The surface covered by the binder lay near the C-terminal end of the target sequence, where a short helix, a strand and their neighboring loops offered hydrophobic side chains and exposed backbone. The target was a leucine-rich repeat-containing N-terminal plant-type domain-containing protein from Hevea brasiliensis, possibly just one domain of it, and the binder was a 66-residue minibinder. All structures and outcomes were computed, and none was checked by experiment.

Target sequence: MSALLSISFLWISTISLGLYYGNFNSGCSPSEREALLKFKHELKDPSNRLSSWGGNDDCCTWSGVICHNLTGHVLEPHLRTLSFEEYYPSSRFDPFSDYIFEDYEEYYMKSTFGGKISPSLLNLKHLRYFDLSNNDFQGIQIPKFLGSMGSLRYLNLSGAGFGGMVPHELAKPSIG

Starting binder: MPFEPDDDWEEEDYESDSEFFEAAKEIVRANPDLQVFFPDEDGNTIVLAPDDDDDDDSLKVFVKRR

Folding the sequences together gives this model.
């Protein structure tokens, strides 16, 4: 084999290895970054829980954004609001204190997300976990496009104020 | 993988014509491996899952009481 062929094999192997390891630590894609920003833009976020979103080019560094360790793809945005039990675990606090209920109520009212759910989430092709629980989307319908997200394994809409005007029908045992 | 209830979940008969329930059914049917959670009126957690018996094209409803 000629010296030219040996050099070519070295270059091909080096390029392949660099591309592989480069993707390993490159962070989230521009498409996923833009999808998260469009999603943030359509949310009402009165306490600015998402203030870190957009500050760094790598969305995997944003607070509450969880990416795959090897590929950098977005797997989860942390969007749930804490339940009372999570905010005040019973093992650490007196559950009958009026103080802790008032403190939780203030936290809850300030922290809940609302607004609209952007279809830009469809560009998160690897999204696995999407938990909107304990928020207040003020009666909007569940976005049907969520069913098109084939990578999704967990979707929690409980306590989030989704309606279609019929939380009462789903919440009522009068089944007909 | 279909939803696999453990001892904490009870299957219940549930029918609704609401827009909310129809949207939830469409999501579950489009992605049968997806676990979708939402509340009933009493604060319990509900999961909708495809019914393996295809005769009536219905969903099973599982409830986990708090």
């Amino acid at each position: 084999m000629s010296a030219l062929l040996s050099i070519s094999f070295l270059w091909i192997s080096t390029i392949s290895l660099g591309l592989y390891y480069g993707n390993f630590n490159s962070g989230c894609s521009p498409s996923e970054r833009e999808a998260l920003l469009k999603f943030k833009h359509e949310l009402k976020d009165p306490s600015n829980r998402l203030s870190s979103w957009g500050g760094n080019d790598d969305c995997c560094t944003w607070s509450g954004v969880i990416c795959h360790n090897l590929t950098g793809h977005v797997l989860e945005p942390h969007l749930r609001t804490l339940s009372f039990e999570e905010y005040y675990p019973s093992s650490r606090f007196d559950p009958f204190s009026d103080y802790i209920f008032e403190d939780y109520e203030e936290y809850y009212m300030k922290s809940t997300f609302g607004g609209k759910i952007s279809p830009s989430l469809l560009n998160l092709k690897h999204l696995r976990y999407f938990d909107l629980s304990n928020n207040d989307f003020q009666g909007i319908q569940i976005p049907k496009f969520l069913g098109s997200m084939g990578s999704l394994r967990y979707l929690n809409l409980s306590g989030a104020g989704f309606g279609g005007m019929v939380p009462h029908e789903l919440a009522k045992p009068s089944i007909g | 993988m279909p939803f696999e209830p453990d001892d904490d979940w009870e299957e219940e008969d549930y029918e609704s014509d609401s827009e909310f329930f129809e949207a939830a059914k469409e999501i579950v049917r489009a992605n049968p491996d997806l676990q979708v959670f939402f509340p009933d009126e009493d604060g319990n957690t509900i999961v909708l899952a495809p019914d393996d018996d295809d005769d009536d094209d219905s969903l099973k409803v599982f409830v986990k009481r708090r």

The binder's first helix lay across target I142, K144, L146, G147 and F162, while its first strand paired with the target backbone from R153 to S158. Each trial mutated the reference, meaning the best design so far, and was compared with it.

Trial 1 was F21Q + L34W. Binder F21, in the helix, had no lasting target contact, whereas L34, just before the strand, nestled against target L152, R153, Y154 and L155. The variant was inferior by the score and could not be placed reliably on the target. Tryptophan may have been too bulky for the leucine's site, or losing F21 may have unsettled the binder's fold.

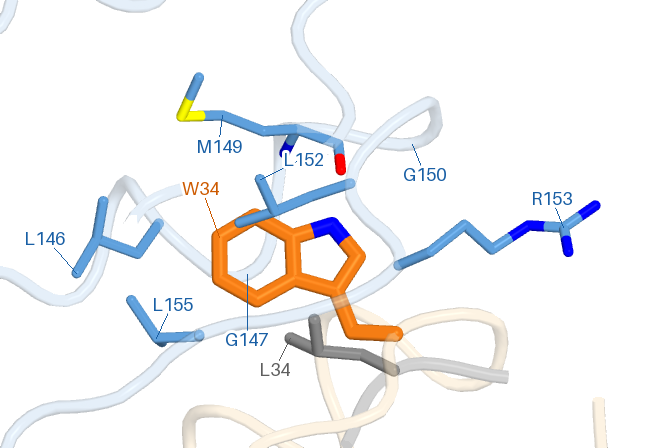
L34W, laid onto the reference pose, near target L146, G147, L152, R153 and L155, with the old side chain gray, the new one orange and target residues blue. The close-ups each come from a single predicted structure, whose polar contacts are dashed; only those that persist from model to model count as bonds in the text.

Trial 2, L34F + E41W, replaced the same leucine along with E41, a loop residue without a stable contact. The calculation disfavored the pair, and the binding mode was uncertain. Crowding by an aromatic ring at position 34 would fit both trials, although neither tested it alone.

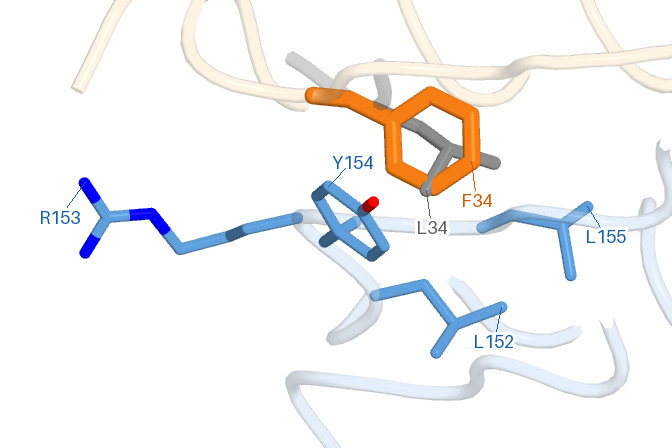
L34F beside target L152, R153, Y154 and L155.

Trial 3 made I46E in the binder's second strand, where the isoleucine had no persistent contact with the target. It was predicted to be damaging, and no dependable pose emerged. Interface contacts did not explain this, but a charge in place of a hydrophobic residue may have disturbed the binder's own core.

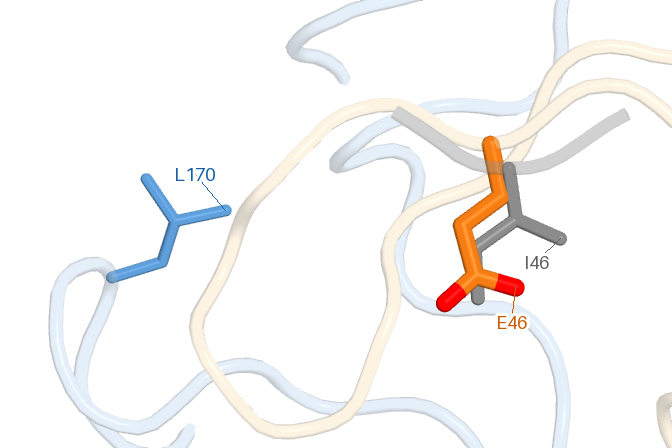
I46E with target L170.

Trial 4 combined S16V + A30H. Binder S16 was a loop residue with no regular target partner, and A30 rested against target G147. The modelled interaction got weaker, and the binder's placement became unclear. A histidine ring might have fitted poorly so near the target helix, but the valine could also have been responsible.

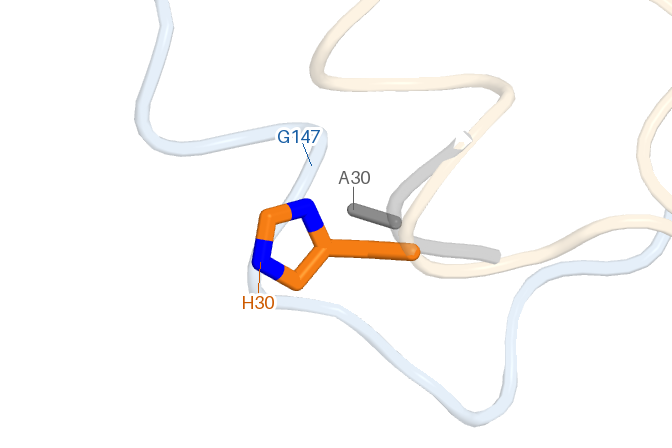
A30H next to target G147.

Trial 5 was Q35A, at a strand residue whose backbone hydrogen-bonded to that of target R153 and L155. This variant was superior by the score and became the reference. Alanine kept those bonds while the pose shifted, bringing binder F20 against target L157 and G164, and binder A23 against target I142. Trimming the side chain probably let the binder settle more closely.

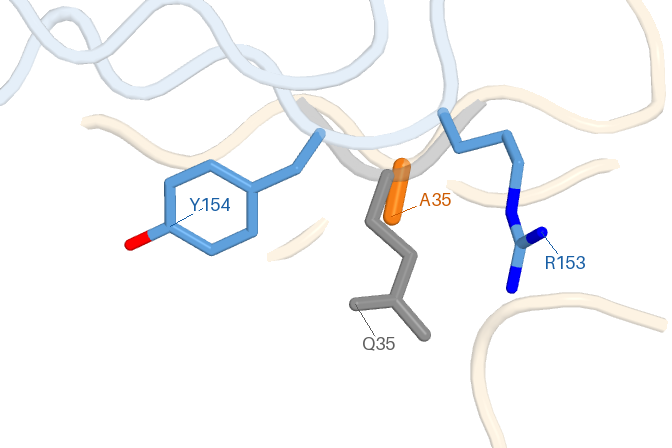
Q35A alongside target R153 and Y154.

Trial 6 returned to the alanine facing target G147 with A30E. The score was essentially unchanged, and the reference stayed. Glutamate preserved the G147 contact, so there was evidently room for a longer, flexible side chain, though it brought no clear benefit.

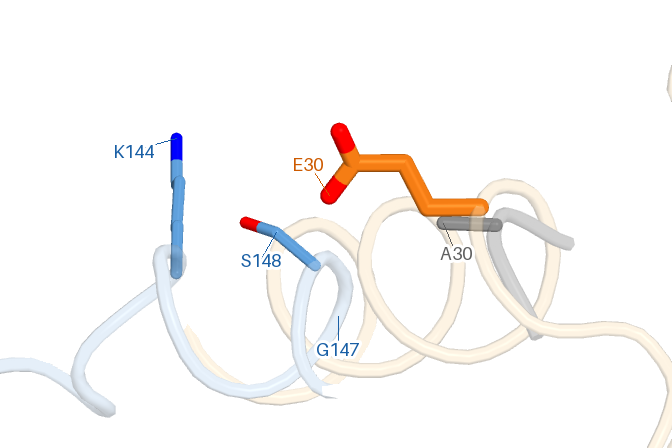
A30E near target K144, G147 and S148.

Trial 7 made N31F + D33E in the loop between helix and strand. Binder N31 hydrogen-bonded to the backbone of target M149 and L152, while D33 only grazed L152 and R153. The pair was strongly disfavored by the calculation and gave no trustworthy pose. Phenylalanine cannot make the amide's hydrogen bonds and needs more room, which makes it the likelier cause, though the mutations were not separated.

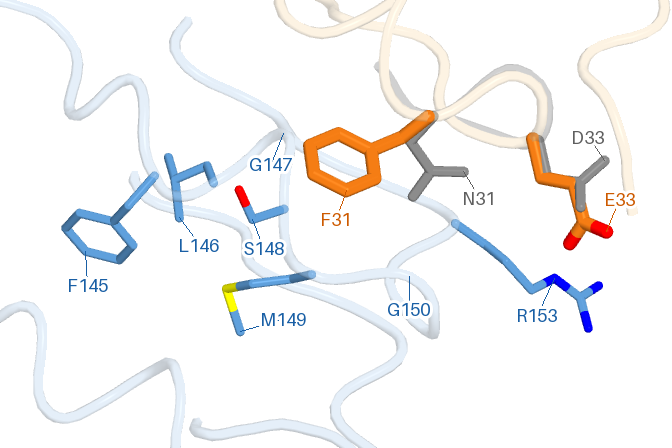
N31F + D33E, laid onto the reference pose, near target F145 through G150 and R153.

Trial 8, A35N, changed the alanine whose backbone paired with target R153 and L155. The modelled interaction weakened. Asparagine retained the backbone bonds, so the contacts offered no explanation. Since alanine had outscored both glutamine and asparagine, the position seemed to suit a small, nonpolar side chain.

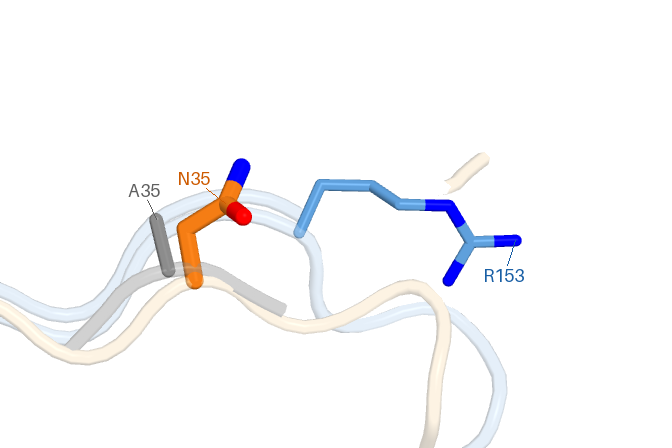
A35N beside target R153.

Trial 9 was F20L. This binder phenylalanine lay among target I142, L157, F162, G164 and M165, with a backbone hydrogen bond to G164. Leucine was predicted to be tolerated, but did not displace the reference. Of those partners it kept only I142 and F162, and elsewhere binder R66 reached target H168 while I27 and P39 lost contacts. Hydrophobic cover of I142 and F162 may have been the main requirement here.

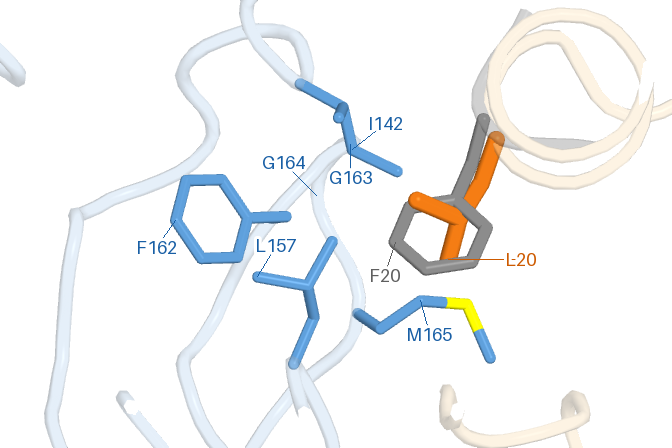
F20L among target I142, L157, F162, G164 and M165.

Trial 10 combined D17Q + F38Q. Binder D17 lightly brushed target H168, and F38, in the pairing strand, had only marginal contact with L157 and S158. The variant was far inferior by the score, with no reliable placement. Such faint contacts hardly accounted for the loss. F38 may have braced the strand against the rest of the binder, but D17Q could not be excluded.

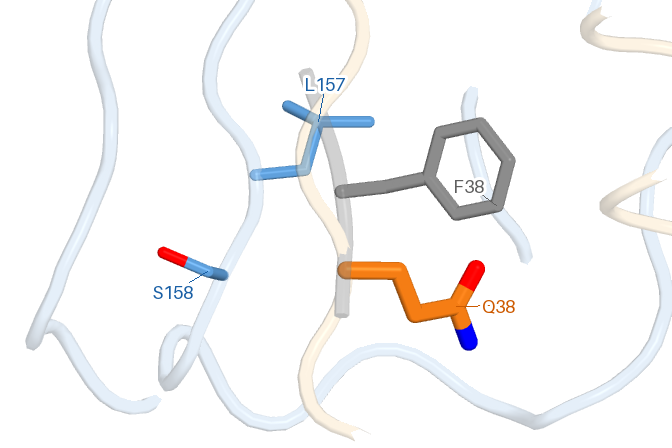
F38Q near target L157 and S158.

Trial 11 was A30E + D33L, replacing the alanine against target G147 and the aspartate that skimmed L152 and R153. The combination was predicted to be advantageous, and both mutations entered the reference. Binder E30 touched G147 and S148, L33 leaned on R153, and E41 gained contact with target H168. Because A30E alone had been neutral on the same background, the gain pointed to D33L, by itself or with the glutamate. Leucine plausibly suited the aliphatic stretch of the arginine side chain.

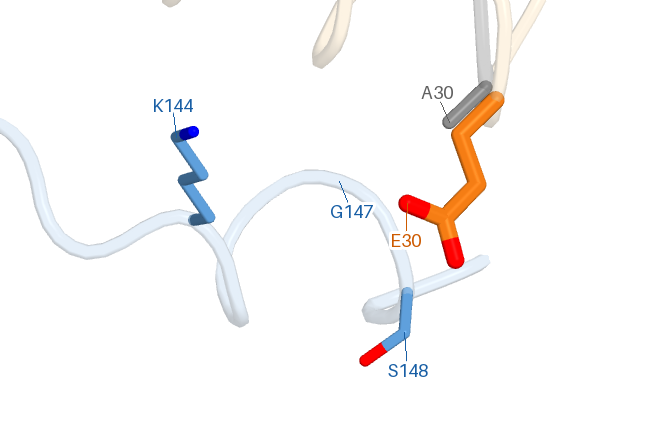
A30E with target K144, G147 and S148.

Trial 12 made R66K at the binder's C-terminus, which had no consistent target contact. The calculation was indifferent, and the reference was retained. Lysine also stayed clear of the target, as might be expected of a like-charged replacement. Elsewhere, binder E30 gained a hydrogen bond to target S148 and E41 lost its contact with H168.

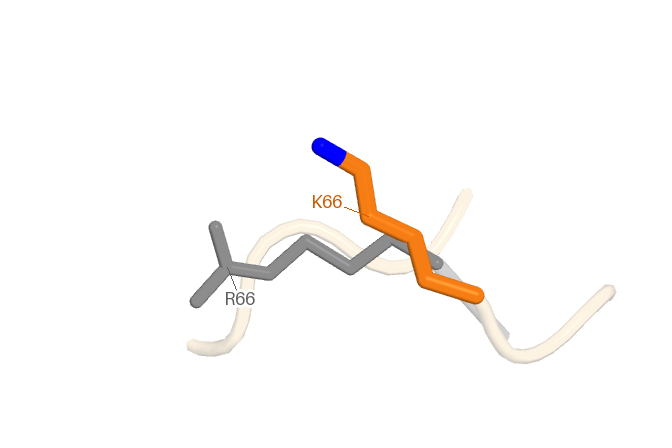
R66K, with no target residue close enough to be drawn.

Trial 13, P39Y + R66K, joined that terminal mutation to one at the end of the pairing strand, where the proline touched target S158. The modelled interaction got much stronger, and this double mutant became the reference. Binder Y39 covered S158 and G159, the F38 backbone hydrogen-bonded to S158, and E30 again bonded to S148, although a few peripheral contacts lapsed. With R66K neutral alone, P39Y was the probable source of the gain. Tyrosine offered a broader surface, and removing proline's backbone constraint may have let the strand lie better along the target.

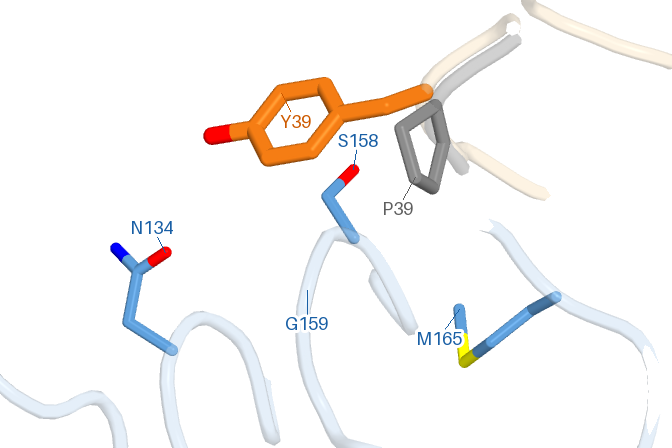
P39Y near target N134, S158, G159 and M165.

Trial 14 was D7E + F37E. Binder D7 did not engage the target, whereas F37 lay against Y154 and N156 and paired with the backbone of L155 and L157. The result was about level by the score, so neither mutation was kept. E37 preserved these contacts and added a hydrogen bond to Y154, and binder Y39 reached target H168. However, the salt bridge from binder E26 to target K144 disappeared, as did some packing by F20 and L34. Gains and losses may have cancelled, with the backbone pairing needing no aromatic ring.

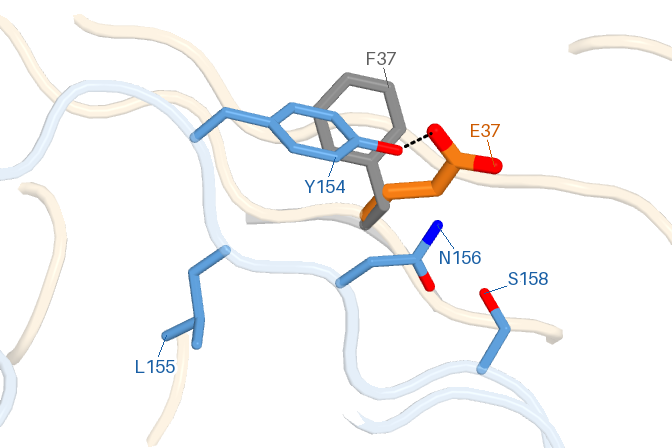
F37E beside target Y154, L155, N156 and S158.

Trial 15 made P2D near the binder's N-terminus, where the proline had no sustained target contact. It was predicted to be tolerated and left the reference in place. Aspartate likewise found no partner, suggesting that this position mattered little to the interface.

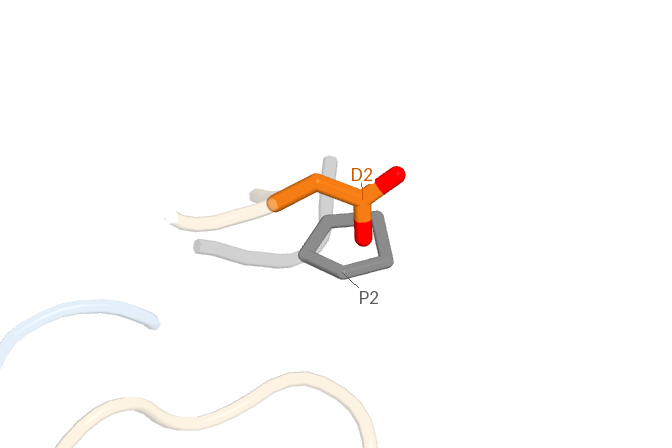
P2D, with no target residue within drawing range.

Trial 16 combined A24L + L34I. Binder A24, in the helix, just reached target I142, and L34 contacted L152 through L155. The calculation disfavored this variant. L24 pressed against I142, but I34 no longer touched Y154. Despite some new contacts nearby, binder F20 lost target L157, I27 lost I142, and the E26 salt bridge to K144 broke. The larger residue at 24 may have nudged the helix, or the β-branched isoleucine may have fitted less well than leucine.

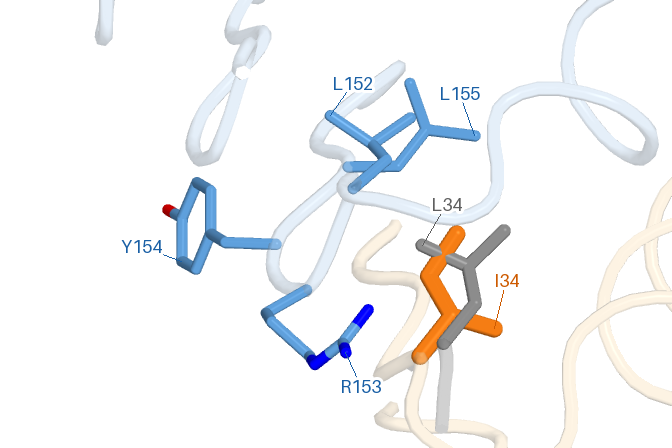
L34I against target L152, R153, Y154 and L155.

The best design overall came from trial 13 and carried A30E + D33L + Q35A + P39Y + R66K. It was far superior to the start by the score, and its interface was predicted with confidence.

Final binder: MPFEPDDDWEEEDYESDSEFFEAAKEIVRENPLLAVFFYDEDGNTIVLAPDDDDDDDSLKVFVKRK

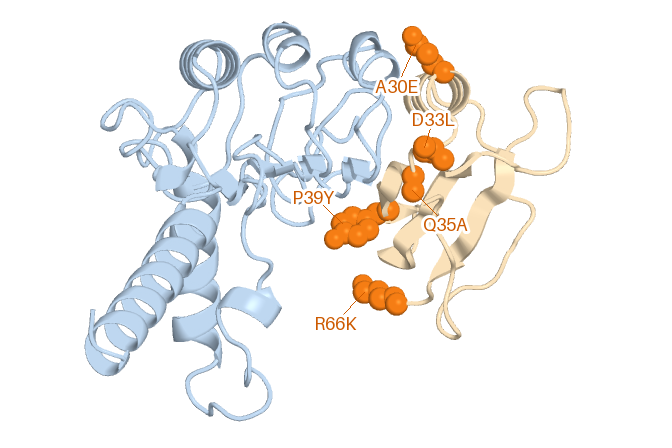
The final complex, with the target pale blue, the binder pale orange and side chains that differ from the start shown as orange spheres.

For this target, the predictions favored a binder strand paired with the backbone of R153, L155 and L157, backed by a helix with a hydrophobic face. In the strand, they preferred alanine to an amide at binder position 35 and tyrosine to proline at 39, over target S158 and G159. V36 rested on target L155, and position 37 accepted phenylalanine or glutamate. In the helix, phenylalanine or leucine at 20 covered target I142 and F162, I27 covered L146 and G147, and alanine or glutamate served at 30. E26 paired with target K144, although one variant lost that bridge without a net penalty. The connecting loop did best with asparagine at 31 to bond the target backbone, leucine at 33 against R153, and leucine at 34.

The predictions argued against a charge at binder position 46 and, less certainly because these came in paired mutations, against aromatic or β-branched residues at 34, phenylalanine at 31, histidine at 30, leucine at 24 and glutamine at 38. Mutations near the binder's termini made little predicted difference.